# Mutating a minibinder against a DUF3237 family protein

The target is a DUF3237 family protein from the Bacteroidota/Chlorobiota group, and the sequence used may represent just one domain of it. The binding site lies across several β-strands and their neighbouring loops, including one near the N-terminus, and mixes hydrophobic, polar and charged side chains.

Target sequence: METITKSLDINSAVKHLFDEEISLTGITEFGISWEDLISGNVVLPPQGTRFNIAFEGKVFGEKINGDIKGVDYLYVRSDGKFELNIQASILTDDGVMIHIQESGVSSPNPDGTAKLNLNLSFLTNSQEYNWLNQKQIWAVGIVDMVQGNVSMKCYTN

Starting binder, 84 residues: SYRKRFQEIVNTSESMKEKLERLIALLEEIAEKLGPDGDPVEDILEAAKDAFGDDLDDYDNANFLKFIQFVSALMSSEEIAKLD

Structure prediction before any mutation:
Amino acid sequence: METITKSLDINSAVKHLFDEEISLTGITEFGISWEDLISGNVVLPPQGTRFNIAFEGKVFGEKINGDIKGVDYLYVRSDGKFELNIQASILTDDGVMIHIQESGVSSPNPDGTAKLNLNLSFLTNSQEYNWLNQKQIWAVGIVDMVQGNVSMKCYTN
Amino acid sequence: SYRKRFQEIVNTSESMKEKLERLIALLEEIAEKLGPDGDPVEDILEAAKDAFGDDLDDYDNANFLKFIQFVSALMSSEEIAKLD
């Protein structure tokens, strides 16, 4: 039941894993400008559009702390919804590299924010962190697309 | 049991929207019974409502299935079994 591998939070069915504070650092556009998308000054084509959005930031948690960086290979659907497909890494404060794949959907708000719901999949060979390889991880948060800031809370089973 | 109620919701032939509505209600009940320990469940519920909303469609299927996988892992926990 409460084994060493499952002892992050023995009193909760959904356990907080870490928080993220992230800045967007660069955007590659594929025919529609990011500014026009955020301002609503664009008619989305029937195939949608894409942006590759680089980011970096910090991760804070009881067991995981470090620097995160990655790219969101964002698909913007013709109905305006975002499909996020993120490849990222955490360099922990103790020098371990952890790979993260993230996916989810989001509906942007008129005020230039969007709430994020992401499924996370971790991969590492580190014996200190490889317990992450078996976890179901869900992250929730908000992006301010005007300021280029993201705050996330990450939870595990 | 909550686990049985979850399985019944997932196994119906209802639309994804109808399943989401039932899952939200089930998770709200669980979060209430957990008291302060239900705060992470409430965070996930609020974010799921915002992301999926009432407008689930074919493009949302894969991400909805991943959400169902996360909820399934939650429903198999001993913490939830104790609420029954």

All structures and binding effects described here were predicted by computation, with no experimental measurements.

The binder initially approached mainly through helices 3 and 4. Helix 3 ran past target V14, Y155, W138, N117 and K115, while helix 4 reached from target R77 and K81 across to Q136 and N157. Helix 5 touched target S12 and A13. In each round, a script mutated the best design so far, called the template, and the variant was compared with it.

## Round 1: A47G

With A47G in helix 3, the modelled interface improved. Binder A47 had rested against target N117 and V140 and made a backbone hydrogen bond to N117. Glycine gave up the packing but kept the bond, and binder F52 gained contact with target W138. Glycine usually costs a helix some stability, so the gain suggests that removing the methyl group let this helix settle better against the strands. The variant became the template.

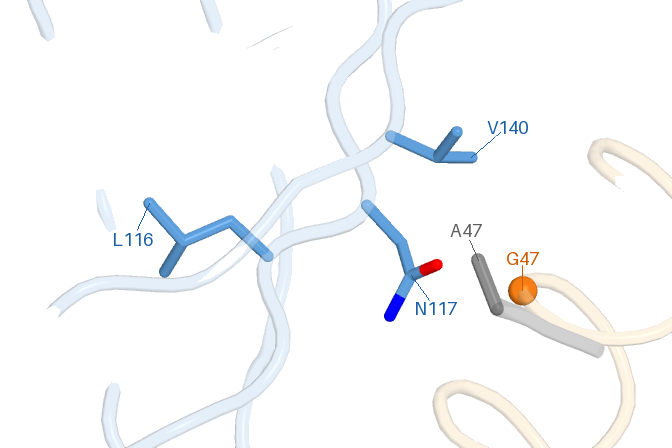
A47G beside target L116, N117 and V140, with the old side chain in gray, the new one in orange and target residues in blue. Here and below, any dashes link polar atoms that lie close in one sampled model; the text goes by what most predictions agree on, which may be fewer bonds.

## Round 2: D57K and S77Y

The D57K and S77Y variant was predicted to bind far more weakly and was discarded. Binder D57 had formed a salt bridge with target R77, and binder S77 had lain against target A13. The variant could not be placed reliably on the target. Lysine may have been repelled by the arginine, or tyrosine may have been too large beside the N-terminal loop, but the two effects could not be separated.

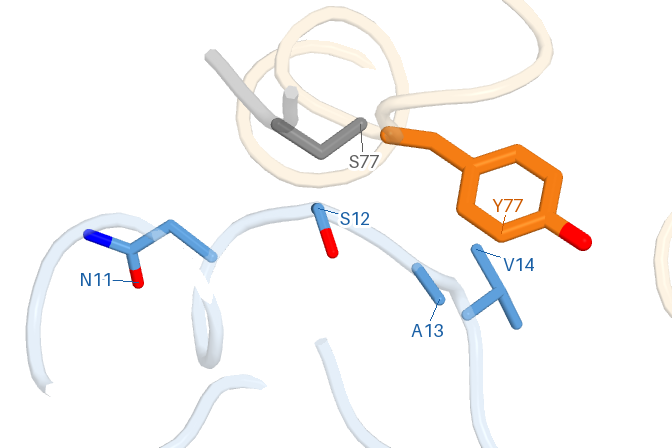
S77Y with target N11, S12, A13 and V14.

## Round 3: G47M and L74Q

Combining G47M with L74Q made the modelled interface deteriorate sharply. In the template, binder G47 hydrogen-bonded to target N117 through its backbone, and binder L74 covered target A13 and V14. No dependable binding arrangement emerged for the variant. Methionine added bulk where trimming had helped, and glutamine put a polar amide against a hydrophobic patch, so either could have been responsible. Neither was kept.

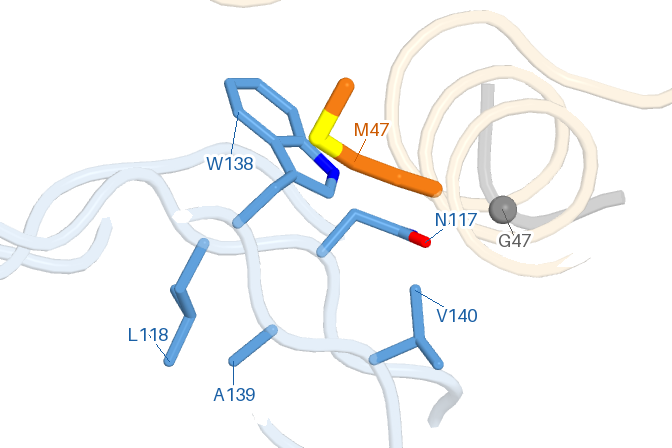
G47M overlaid on the template's pose, near target N117, W138 and V140.

## Round 4: G47L

G47L alone was expected to give a much weaker binder. The backbone bond from binder G47 to target N117 could no longer be assessed, because the position of the whole binder became uncertain. With glycine favored over alanine, and neither the leucine nor the methionine variant tolerated, the likely explanation was a lack of room between helix and strands. Glycine stayed.

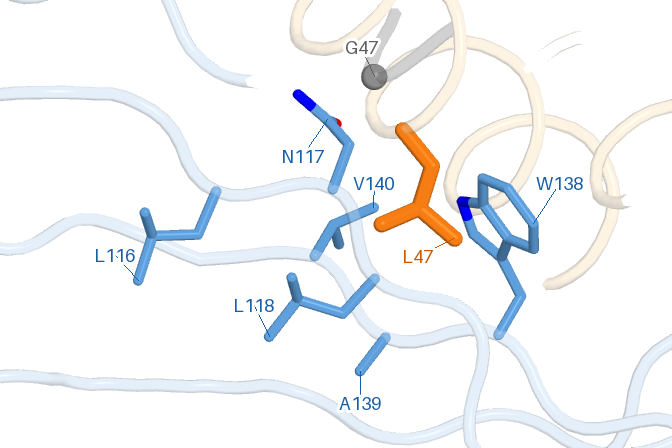
G47L superimposed on the template's pose, with target N117, L118, W138 and V140.

## Round 5: L45I

L45I left predicted binding essentially unchanged. Neither leucine nor isoleucine at this helix 3 position made lasting contact with the target, which fitted the neutral result. Binder F70 lost a contact with target V14 at no evident cost. The template was retained.

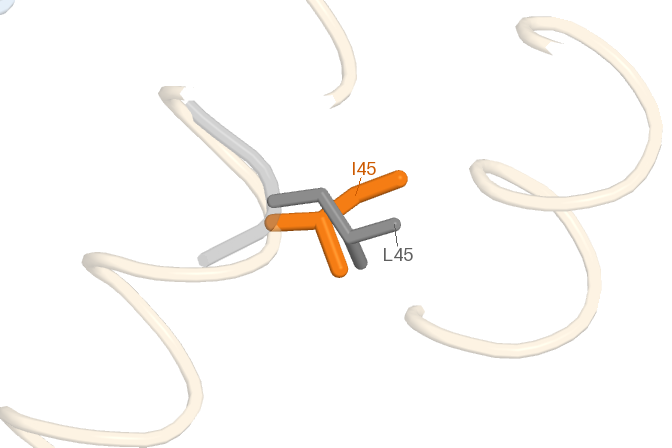
L45I, with no target residue near enough to be drawn.

## Round 6: I44V and E79L

Together, I44V and E79L were expected to reduce affinity greatly. Binder I44 had nestled against target W138 and Y155, and binder E79 had lain along target N11, S12 and A13. The variant had no trustworthy placement. Valine may have been too short to cover the aromatic rings, or leucine may have suited the largely polar loop poorly. Both were dropped without the cause being isolated.

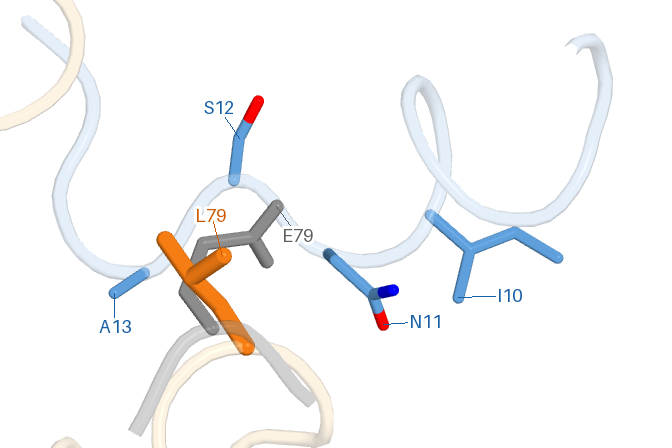
E79L next to target I10, N11, S12 and A13.

## Round 7: N63E

After N63E in helix 4, the binder was predicted to bind more tightly. Binder N63 had touched target G104 and hydrogen-bonded to its backbone. Glutamate preserved those interactions and added packing and a hydrogen bond with target S103. Elsewhere, binder F52 gained contact with target V105, while binder F70 lost contact with target V14. The longer side chain, whose carboxylate is a good partner for a serine hydroxyl, probably fitted this polar patch better. N63E was carried forward.

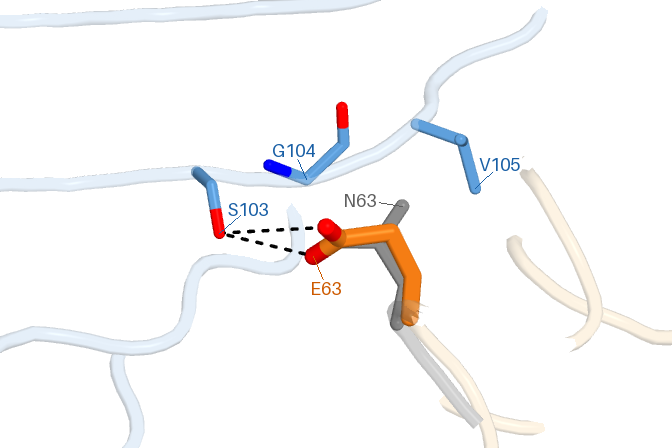
N63E facing target S103, G104 and V105.

## Round 8: A73G

A73G made no appreciable difference to the modelled interface. Binder A73 had sat against target Q136 and N157, which glycine only grazed. However, binder Q69 gained a backbone hydrogen bond with target Q136, and binder F70 gained packing and a backbone hydrogen bond with target N157. These gains may have offset the missing methyl group. The template kept alanine.

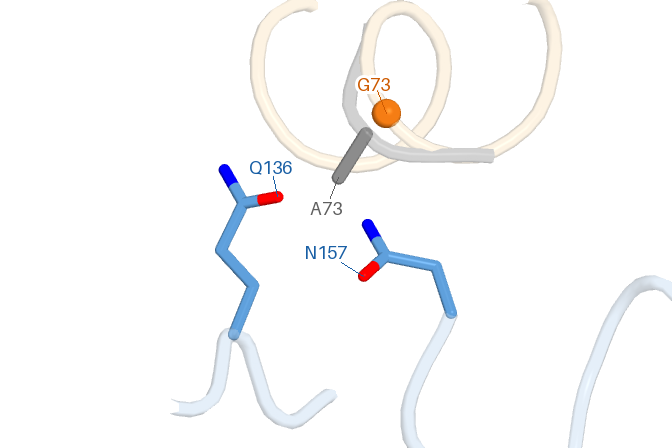
A73G alongside target Q136 and N157.

## Round 9: P40E and A73G

When P40E accompanied A73G, the variant was predicted to bind much more weakly. Binder P40 had lain against target V14 and Y155, and binder A73 against target Q136 and N157, but the new complex was too uncertain to interpret. Since A73G alone had been neutral, suspicion fell on the replacement of proline. The pair was set aside.

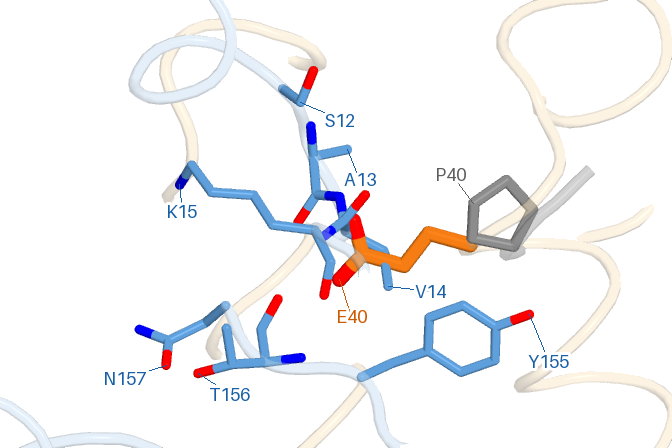
P40E laid onto the template's pose, near target A13, V14 and Y155.

## Round 10: P40E

On its own, P40E also made the modelled interface deteriorate severely. Binder P40 had fitted against target V14 and Y155, whereas the glutamate variant found no convincing placement. This mutation was therefore enough to account for the previous result. A compact, rigid, nonpolar ring presumably suited the valine and tyrosine better than a flexible, charged chain. Proline remained.

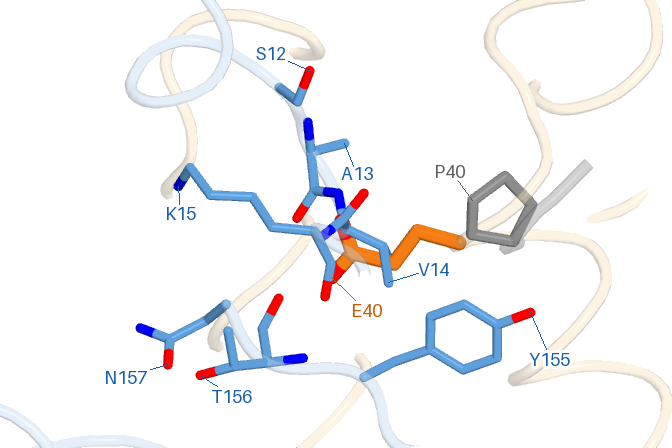
P40E overlaid on the template's pose, with target S12, V14, K15 and Y155.

## Round 11: F67M and Q69M

A far weaker binder was expected from F67M with Q69M. Binder F67 had leaned on target W138, while binder Q69 had only brushed target Q136. The variant's contacts could not be established reliably. Losing an aromatic partner for the tryptophan was a plausible cause, although neither mutation was tested alone. The template was unchanged.

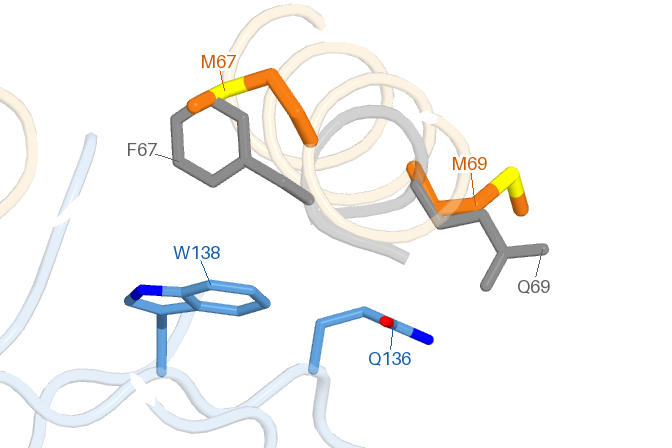
Q69M and F67M superimposed on the template's pose, beside target Q136 and W138.

## Round 12: A51N

A51N was expected to reduce affinity. Binder A51 had touched target N117 and made a backbone hydrogen bond with target K81. Asparagine kept both interactions, and it also pressed against target V105 and hydrogen-bonded to its backbone. The added contacts did not explain the result, though burying a polar amide can cost more in lost water interactions than a new bond repays. Alanine was retained.

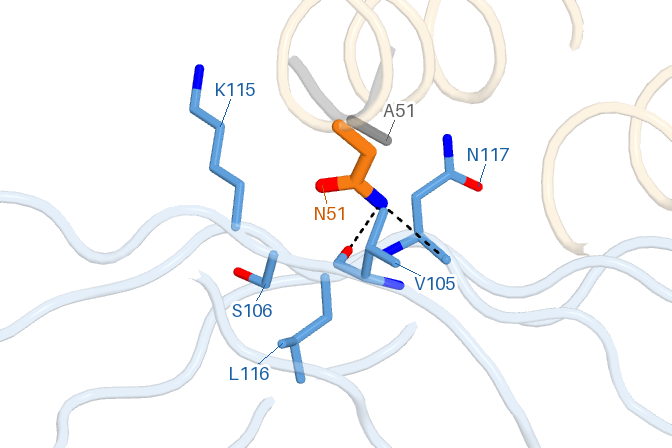
A51N among target V105, S106, K115 and N117.

## Round 13: A81E

Predicted affinity held steady with A81E. This helix 5 position had no persistent target contact as either alanine or glutamate, so the new charge probably had little to interact with across the interface. The mutation was not adopted.

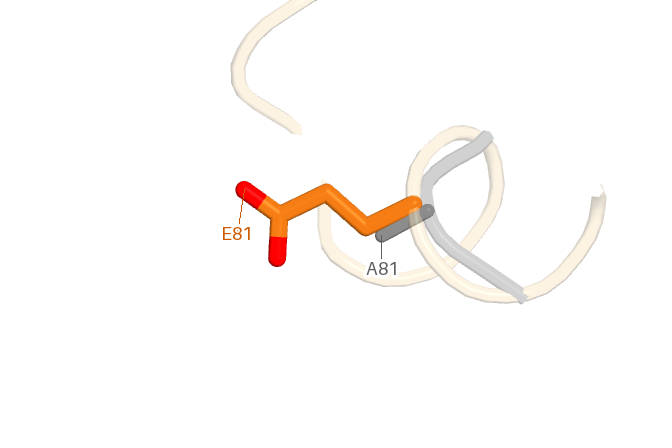
A81E, with no target residue within drawing distance.

## Round 14: D55I and Y59K

The modelled interface improved with D55I and Y59K. Binder position 55, in a loop, made no steady target contact before or after. Binder Y59 had touched target E83 and V105, and lysine kept only the E83 contact. Binder D54 gained a backbone hydrogen bond with target K81, and binder D60 gained packing against the same lysine. Meanwhile, binder D57 lost its salt bridge with target R77, and binder E63 lost its bond to the backbone of target G104.

A positive charge near target E83 may have helped, although no salt bridge appeared there, and the binder loop may have settled differently around target K81. Neither mutation could be credited individually, and both entered the template.

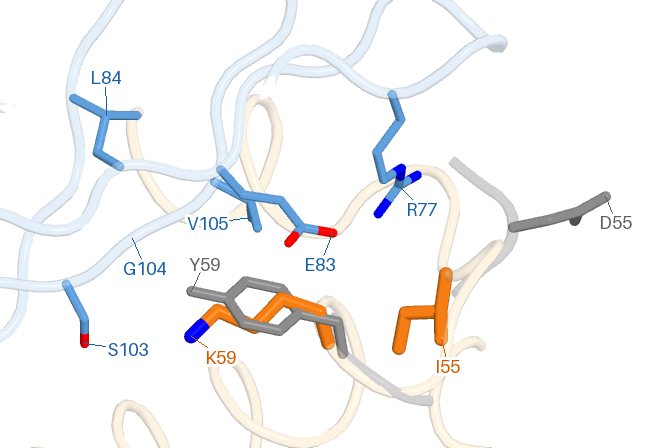
Y59K and D55I with target R77, E83, S103 and V105.

## Round 15: P40E

On the updated template, P40E was predicted to bind more weakly, though by less than before. This time glutamate could be placed, touching target V14 and Y155 as proline had, but binder I44 lost contact with target V14. Reaching the same neighbours apparently did not reproduce the fit of proline's nonpolar ring. The mutation was again left out.

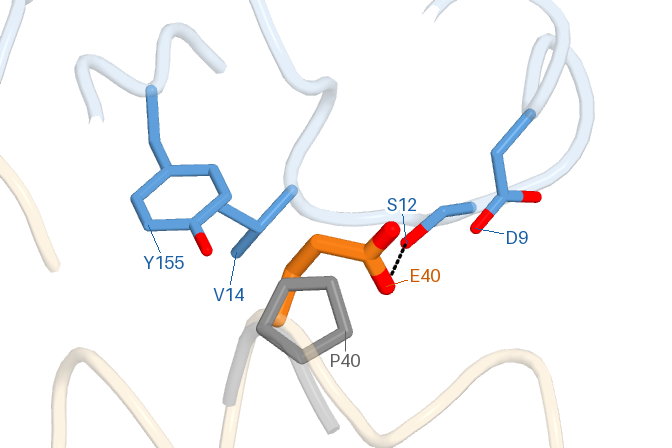
P40E near target D9, S12, V14 and Y155.

## Round 16: D50S

With D50S, the binder was expected to bind about as well as the template. Aspartate and serine at this helix 3 position both lay against target K115. The starting design's salt bridge between these positions was already absent from the template, which may explain why the charge mattered little. Aspartate stayed.

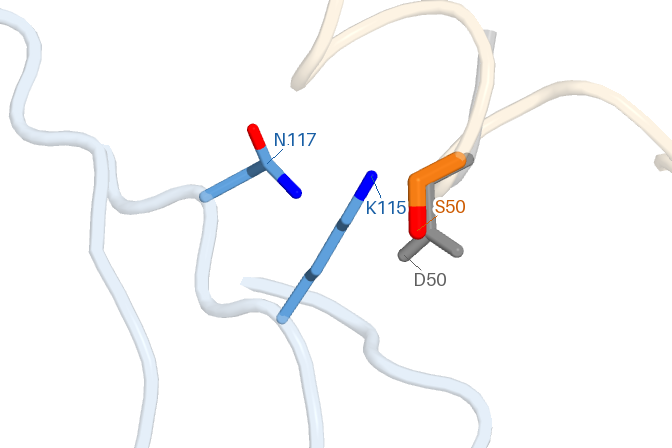
D50S beside target K115 and N117.

## Round 17: A73G

Repeating A73G again left the modelled interface about level. Alanine's contacts with target Q136 and N157 faded, while backbone hydrogen bonds returned between binder Q69 and target Q136 and between binder F70 and target N157, along with packing of that last pair. The same trade seemed to balance on both templates, and glycine was not taken up.

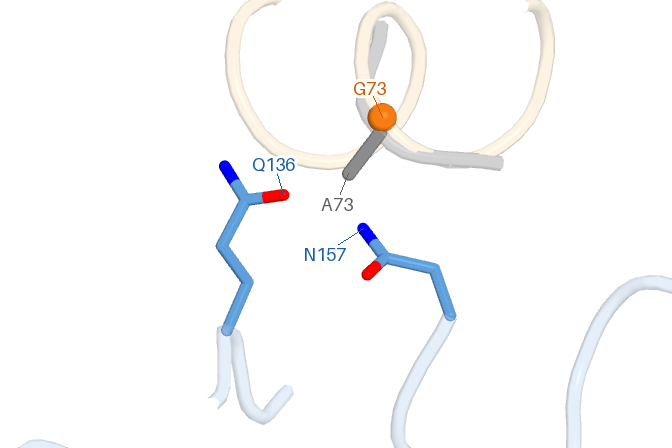
A73G with target Q136 and N157.

## Round 18: L74I

L74I in helix 4 was expected to enhance affinity. Binder L74 had covered target A13 and V14, and isoleucine maintained that coverage while also reaching target N157. The two side chains have the same size and similar hydrophobicity, so the gain probably came from shape, with isoleucine's branch nearer the backbone fitting better between the target's N-terminal loop and C-terminus. The mutation was kept.

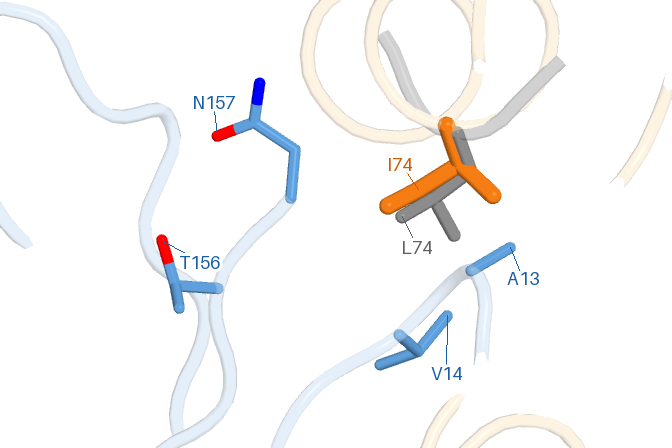
L74I against target A13, V14, T156 and N157.

## The resulting design

The best design carried A47G, D55I, Y59K, N63E and L74I. It was predicted to bind far more tightly than the starting binder, with a confidently modelled interface in which the salt bridge from binder D57 to target R77 was present again.

Final sequence: SYRKRFQEIVNTSESMKEKLERLIALLEEIAEKLGPDGDPVEDILEGAKDAFGDILDDKDNAEFLKFIQFVSAIMSSEEIAKLD

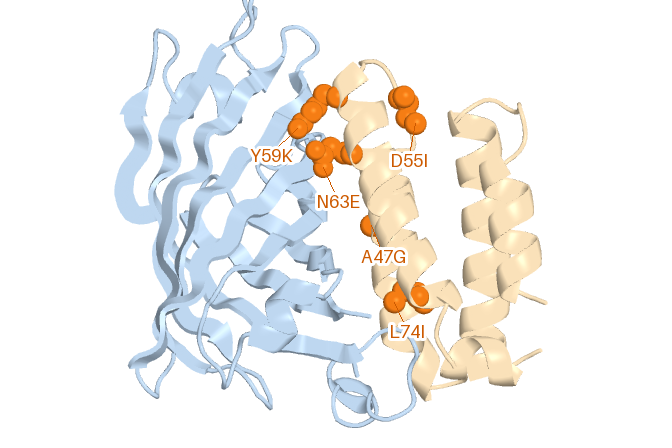
The whole final complex, with the target in pale blue, the binder in pale orange and side chains that differ from the start as orange spheres.

## What this target wants from a binder

The predictions favored a close-fitting hydrophobic surface over target A13, V14, W138 and Y155. Proline at binder position 40 and isoleucine at 74 had direct support from single mutations. Binder I44, F52, F67 and F70 supplied nonpolar and aromatic contacts around target W138, although none was tested alone. Facing target N117, small residues were preferred: glycine at binder position 47 and alanine at 51.

Around this core, the predictions favored glutamate at binder position 63, hydrogen-bonding to target S103, and isoleucine at 55 with lysine at 59 as a pair. Acidic binder residues also met the target's positive charges, D43 with K153, D57 with R77, and D60 with R77 and K81, though their individual value was not established. Binder positions 45, 50, 73 and 81 tolerated the substitutions tried without benefit.

The clearest things to avoid were bulk at binder position 47, glutamate in place of P40, and asparagine at 51, where extra contacts came with weaker predicted binding.